The target is a DUF6314 domain-containing protein from Rhodovibrio.

Target sequence: MPVYDLCAFFVGRWAIVREIEDRRAGVRHVMRGSGTFALPSGDPAGLLYDETVTWRPAGQEMTGTRRYRIANLAGARAEVLFDDGRPFHALDLSAGTCAVHHDCPPDVYDGLYRVLDTDRFTVRWAVTGPRKDSVLMTTFKREP

Starting minibinder sequence: MDFDEASRLLSEKHEVKKVGENTVKYRYYGDNVILAIKNSVEPKGYIWVRPAEEFEAFLEYLK

Predicted structure:
Amino acid sequence: MPVYDLCAFFVGRWAIVREIEDRRAGVRHVMRGSGTFALPSGDPAGLLYDETVTWRPAGQEMTGTRRYRIANLAGARAEVLFDDGRPFHALDLSAGTCAVHHDCPPDVYDGLYRVLDTDRFTVRWAVTGPRKDSVLMTTFKREP
Amino acid sequence: MDFDEASRLLSEKHEVKKVGENTVKYRYYGDNVILAIKNSVEPKGYIWVRPAEEFEAFLEYLK
């Protein structure tokens, strides 16, 4: 589904499920939690994305937190940044999908955004490198 | 614990330990350990919080 207003689409709270296939170790992980896109201090040019998940490696629960910044919002387009402002990737959802790329030498991150409807989108990452061969599939479902 | 608090606590004071192929940046804080993991199995950009009493067992798991 095309998105022409990223701010209006993203703003709010999302339930997330992230499935991780670690192909080098031959194991799968599941993370569950929530992510929130919010306008910090009412700035219409940027969003702050805060995620909280649980992960049970070896049956022991950990709680994790992560932040991205969504900057230079203009209609269907934006830049996704790490919490410290370093560039992560560009984003354009005007076609309802967006292939994205991030080099983190020696590793490569290839991503795909897919908007399913007004209340659901997915992000798939393929991570490859000398010590990495994994796929991460995250499903976002809007919470009421 | 939110991202701002976790990030501040870990950047303020931490230790670093190699565990197998992983590099673990951590801090004991109250009854918990705050940690970040650099490796092929860790999703990028997370700061984790777990009970301190379970930390040694977790490090064995990472080996």

Every structure and every effect on binding described here is a computational prediction, and none was measured.

Let's begin with P43N, which was predicted to hurt binding badly. In the starting design, the binder's loop residue Pro43 lay against the target's Ile20, Met31 and Leu136. With asparagine there, the binder could no longer be placed reliably. A polar amide may have been a poor match for that greasy patch, though there was no trustworthy complex in which to check. The starting design remained the parent, the best design so far.

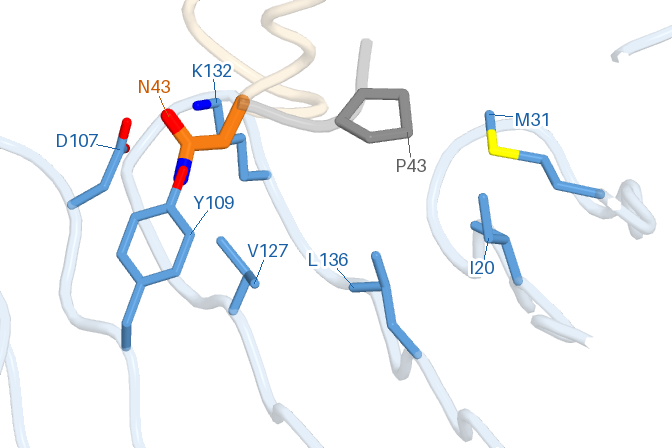
P43N overlaid on the parent's pose, with the old side chain in gray, the new one in orange and target residues, including Ile20, Met31 and Leu136, in blue. Here and below, any dashes link polar atoms that lie close in one sampled model; only those that persist from model to model count as bonds in the text.

When the binder took on N22Y and S40D, its predicted engagement with the target was essentially preserved. Position 22, on the binder's second strand, made no lasting contact with either side chain. Its loop residue Ser40 had only grazed target Lys132, whereas Asp40 formed a salt bridge with target Arg131, and binder Glu42 paired with Lys132. Exposed ion pairs often barely repay the cost of shedding water, which may be why these brought no gain. Neither substitution was kept.

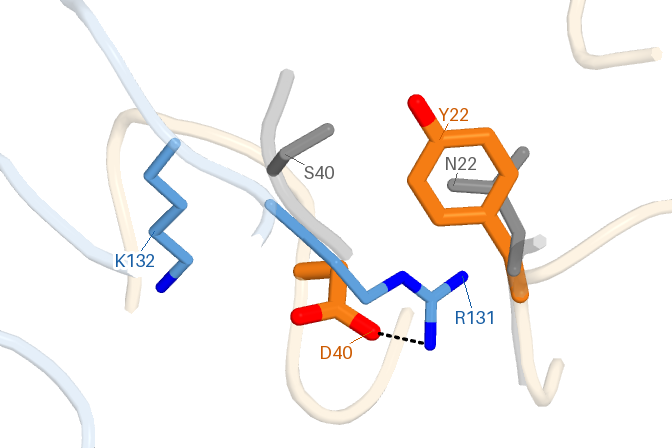
S40D and N22Y, with target Arg131 and Lys132.

The next step was E42I, and the result was a large loss of predicted binding. The binder's Glu42, in the same loop, had merely brushed target Trp55, yet the variant had no dependable position on the target. So slight a contact does not explain the loss, and the glutamate stayed.

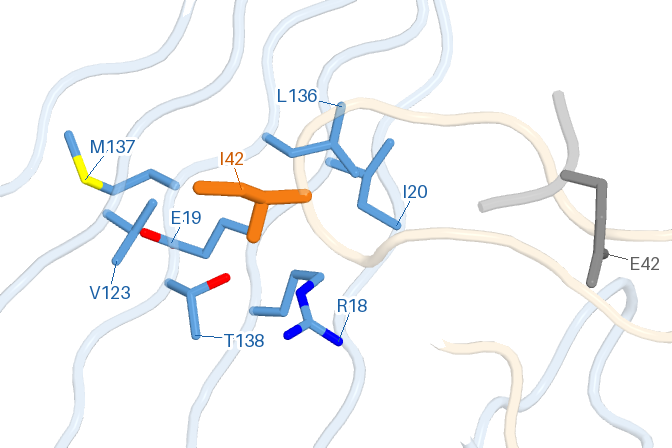
E42I superimposed on the parent's pose, near target Arg18, Ile20 and Leu136.

Carrying R50I, the binder improved on the parent in modelled binding. Arg50, on its fourth strand, had hydrogen-bonded to target Gln60 and leaned on target Met62. Isoleucine gave up the hydrogen bond but stayed against the methionine, which binder Leu35 now reached as well. A compact hydrophobic side chain that favors strands plausibly suited this spot, enough to outweigh losses elsewhere, including the backbone hydrogen bond between binder Lys44 and target Arg66. This variant became the parent.

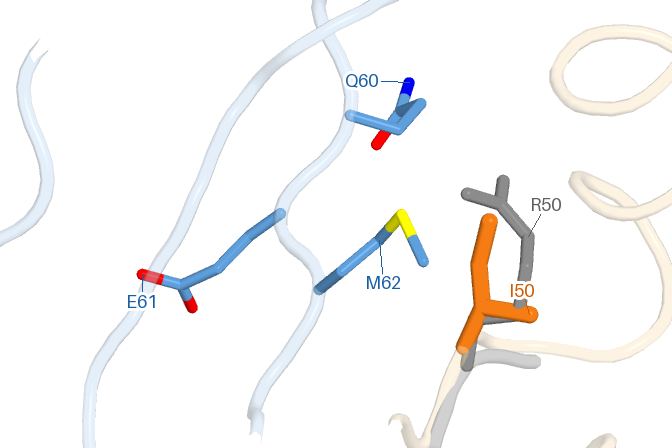
R50I beside target Gln60, Glu61 and Met62.

E21D with I50L probably left the binder holding the target about as tightly, going by the prediction. In a binder loop, the shorter Asp21 kept the salt bridge to target Arg131 but lost the one to Arg24. Binder Leu50 still met target Met62, although Leu35 no longer did. Both substitutions conserved the chemistry of their positions, which apparently sufficed, and the parent was unchanged.

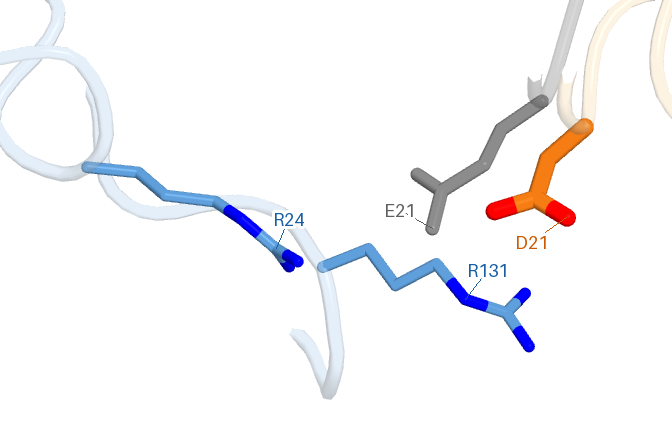
E21D with target Arg24 and Arg131.

Now consider V41Y with K44Y, a pair that made little difference to predicted binding. Binder Val41 had touched target Asp22. Tyr41 instead lay along the target's Pro106, Asp107, Arg131 and Lys132, with backbone hydrogen bonds to its Tyr109 and Lys132. Meanwhile, binder position 44 traded its contact with target Cys104 for glancing ones, and binder Tyr46 lost its hydrogen bond to target Arg66. Gains and losses may have cancelled, and the pair was not carried forward.

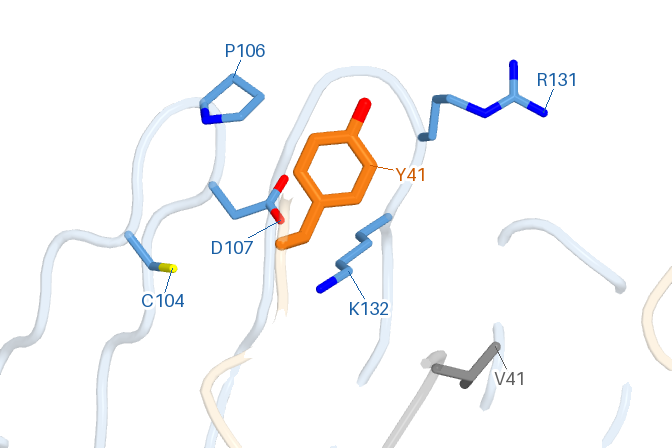
V41Y, with the parent laid onto the new pose, among target Pro106, Asp107, Arg131 and Lys132.

Once the binder took on Y46F and W48F, its computed engagement was severely impaired. Phe46 kept the loop tyrosine's packing but, lacking the hydroxyl, lost the hydrogen bonds to target Arg18, Glu51 and Arg66. On the binder's fourth strand, Trp48 had spread across the target's Met31, Val53, Trp55, Met62, Thr63 and Gly64, while Phe48 reached only Trp55. Leaving that hydrophobic surface underfilled is a plausible cause, but this step could not separate the substitutions. Both were dropped.

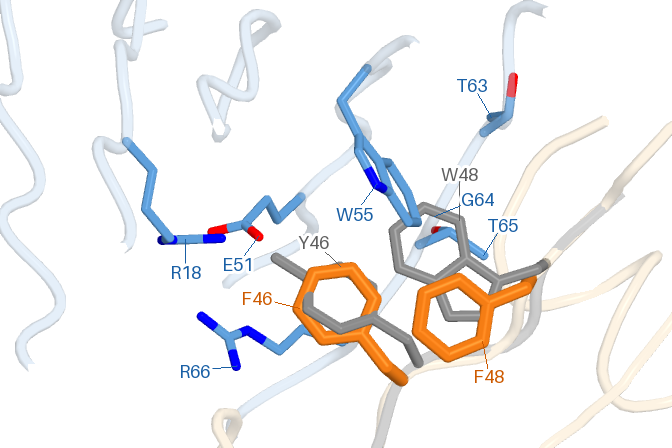
Y46F and W48F, with target Arg18, Glu51, Trp55 and Arg66.

With K44S, the result was no real change in expected binding. The binder's Lys44 had rested on target Cys104, and the serine only skimmed target Phe82, while binder Val41 picked up target Leu136. The long lysine side chain therefore seemed to contribute little in this parent, but with nothing gained it stayed.

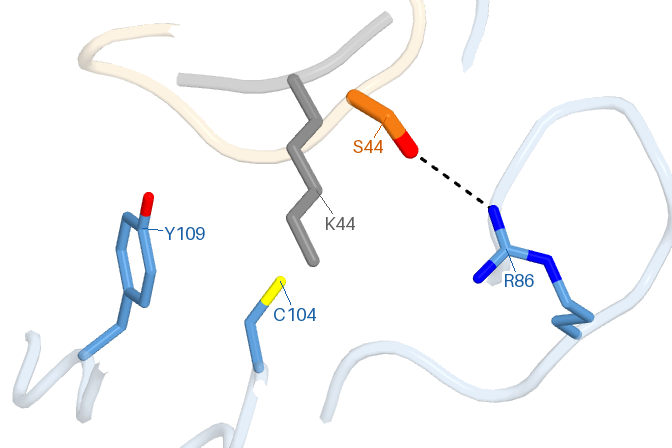
K44S near target Arg86, Cys104 and Tyr109.

Bearing Y46P and E54D, the binder was predicted to bind better than the parent. Pro46 lost all the tyrosine's hydrogen bonds and touched only target Gly64, while Asp54, on the binder's second helix, met target Gln60 as the glutamate had. Nearby, binder Val41 gained target Ser134 and Leu136, and binder Pro43 gained target Phe82. The loop may have settled into a better fit, though neither substitution can take the credit alone. Evidently the tyrosine's polar network was dispensable here. Both substitutions went into the new parent.

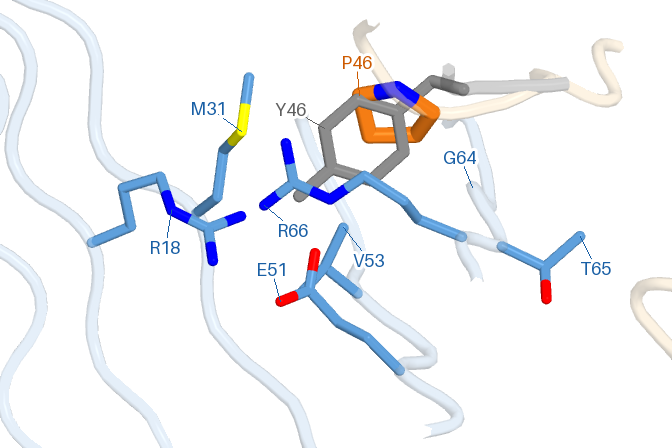
Y46P with target Arg18, Glu51, Gly64 and Arg66.

E42I, tried on this new parent, most likely left the binder holding far less tightly, according to the prediction. The binder's Glu42 now formed a salt bridge with target Arg66 and lay against target Leu136, and with isoleucine no credible complex emerged. Losing the charge pair could have contributed, but the same substitution had failed when that pair was absent. A bulky, branched hydrophobic residue may simply disturb this loop. It was discarded again.

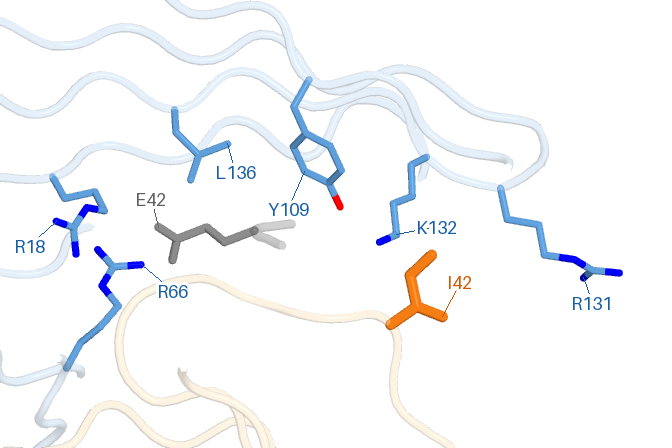
E42I placed on the parent's pose, with target Arg66 and Leu136 among its neighbors.

Let's turn to P43S with P46I, which together helped predicted binding. Binder Pro43 had by now been sitting among the target's Phe82, Phe88, His102 and Tyr109, whereas Ser43 only grazed target Trp55. Ile46 kept the contact with target Gly64 and added Arg66. The rest of the binder's loop shifted too: Val41 exchanged target Ile20 and Ser134 for Val127 and Lys132, and Glu42 moved onto target Ile20. Fuller packing at 46, a rearranged loop or both could account for the gain. The pair was carried forward.

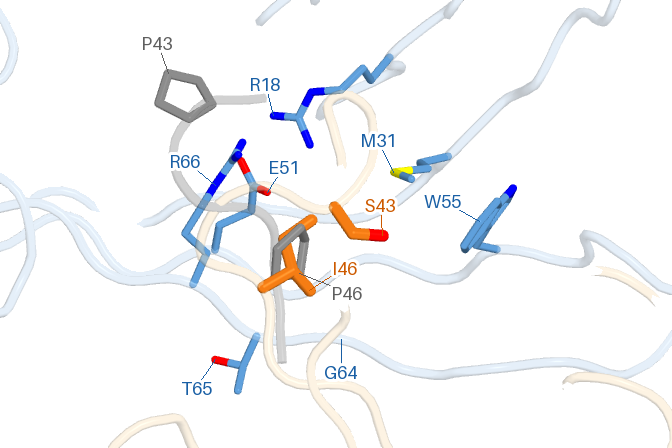
P46I and P43S, with target Trp55, Gly64 and Arg66.

When the binder acquired I46F and A57K, its modelled engagement stayed about level. Phe46 covered target Val53 and Thr65 in addition to Gly64 and Arg66. On the binder's second helix, Lys57 rested on target Gln60, which the alanine had scarcely reached. There was evidently room for a ring at 46, but the added contact brought no clear benefit, and the parent stood.

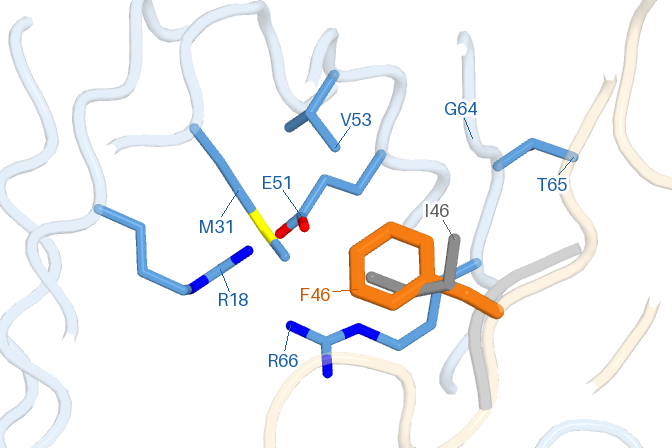
I46F against target Val53, Gly64, Thr65 and Arg66.

With I46V alone, the result was a loss of predicted binding. The binder's Val46 touched target Gly64 and Arg66 just as isoleucine had, so the contact partners do not explain the difference. Valine is one carbon smaller and may have fitted them less snugly. Isoleucine was retained.

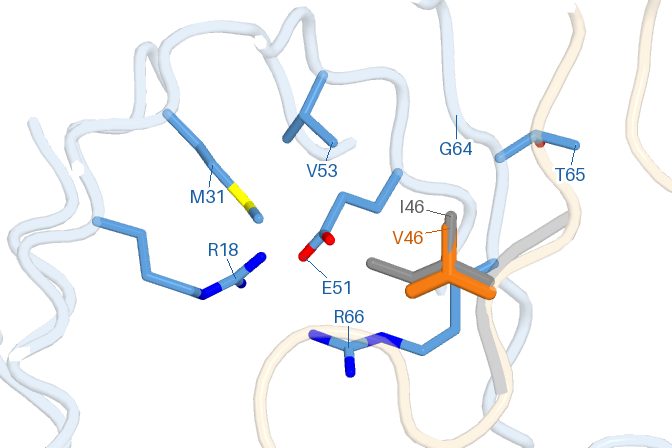
I46V with target Gly64, Arg66 and surrounding residues.

Carrying W48E and D54A, the binder fell far below the parent in computed binding. Its Trp48 had covered the target patch around Met31, Val53, Trp55 and Met62, and its Asp54 had touched target Gln60; the variant could not be positioned with any certainty. Putting a carboxylate where an indole had lain on hydrophobic side chains seems the likelier culprit, in keeping with the earlier step involving W48F, although neither step changed the tryptophan alone. The pair was rejected.

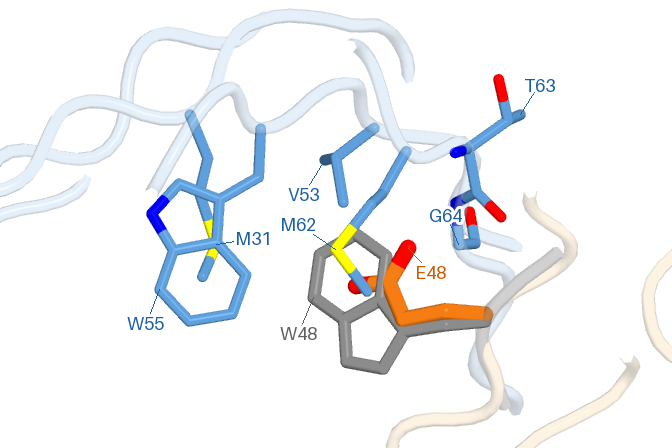
W48E overlaid on the parent's pose, facing target Met31, Val53, Trp55 and Met62.

D54E with F58W was expected to leave the binder gripping much less tightly. On its second helix, Glu54 gained a hydrogen bond to target Gln60. However, Phe58 had nestled among the target's Trp55, Pro57 and Met62, and Trp58 kept only Met62, which binder Leu35 no longer touched. Since earlier parents had carried glutamate at 54, suspicion falls mainly on an indole too bulky for the site. Neither substitution was kept.

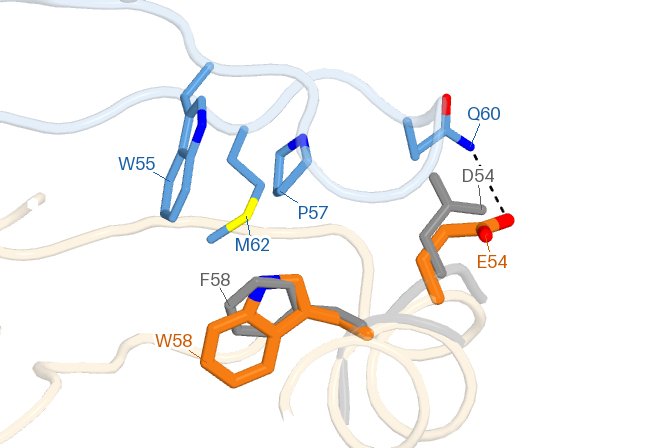
F58W and D54E, with target Trp55, Pro57, Gln60 and Met62.

Next, take D4Y with F58M, which was predicted to damage binding heavily. Asp4, on the binder's first helix, had formed a salt bridge with target Arg67 that tyrosine cannot make. At 58, a flexible methionine replaced the flat ring that had fitted against target Trp55, Pro57 and Met62. No reliable bound arrangement remained, and either change might have been responsible. The parent stayed as it was.

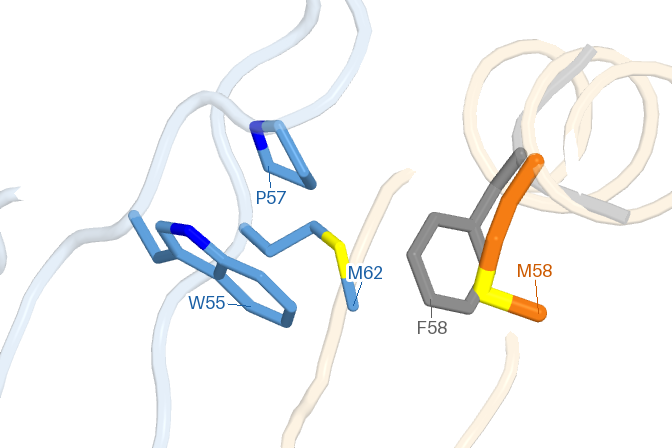
F58M superimposed on the parent's pose, beside target Trp55, Pro57 and Met62.

When the binder took on A6E and I47V, its predicted engagement was greatly impaired. Ala6, on its first helix, had lightly touched target Thr65, the residue with which binder Ile47 made a main-chain hydrogen bond. The variant found no convincing placement. Valine can make the same backbone bond, so the contacts give no direct explanation, though either substitution might have upset the packing around the paired strands. Both were set aside.

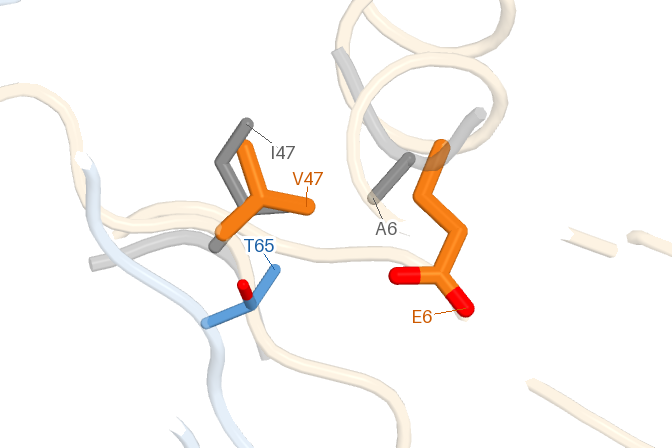
I47V and A6E laid onto the parent's pose, next to target Thr65.

For A6V with I46V, the result was a large drop in modelled binding. In the parent, Ala6 sat close to target Thr65 and Ile46 lay on target Gly64 and Arg66, while the variant's position was left uncertain. I46V alone had done less harm to the same parent, so A6V appears to have added to the damage, perhaps because a branched side chain crowds this spot or suits the helix poorly. Neither substitution was adopted.

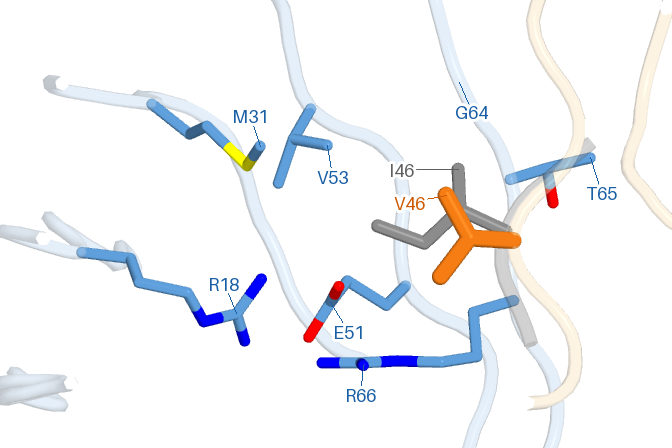
I46V set on the parent's pose, with target Gly64, Thr65 and Arg66.

The best design overall was the parent produced by P43S and P46I. It differed from the start by P43S, Y46I, R50I and E54D, and was predicted to bind far better, with a confidently modelled interface.

Final sequence: MDFDEASRLLSEKHEVKKVGENTVKYRYYGDNVILAIKNSVESKGIIWVIPAEDFEAFLEYLK

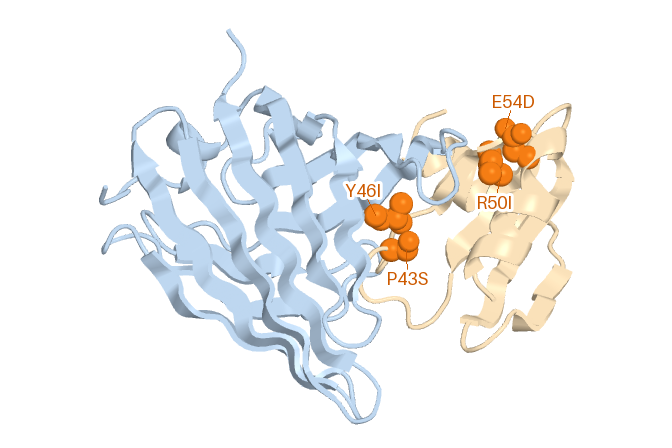
The whole final complex, with the target in pale blue, the binder in pale orange and the side chains that differ from the start as orange spheres.

Taken together, the predictions favor a binder that pairs a strand with the target's own, through main-chain hydrogen bonds from binder Ile47 and Val49 to target Thr65 and Thr63, and covers the adjoining hydrophobic surface around target Trp55 and Met62. On the binder, that means tryptophan at 48, phenylalanine at 58 and an aliphatic residue in place of arginine at 50, supported by Leu35 and Tyr61. At 46, isoleucine was preferred to valine, and phenylalanine was tolerated alongside A57K. At the edges, the best design kept Phe3 against the target's strand, a small Ala6, and acidic residues facing arginines, with binder Asp4 on target Arg67 and binder Glu21 on target Arg24 and Arg131.

Binder positions 40, 41 and 44 accepted the substitutions tried, though new contacts there brought no predicted gain. The predictions argue against isoleucine in place of Glu42 and, at least in the starting loop, asparagine at 43. With the caution that the evidence came from paired substitutions, they also disfavor enlarging Ala6, exchanging Phe58 for a bulkier or more flexible residue, and putting a smaller or charged side chain in place of Trp48.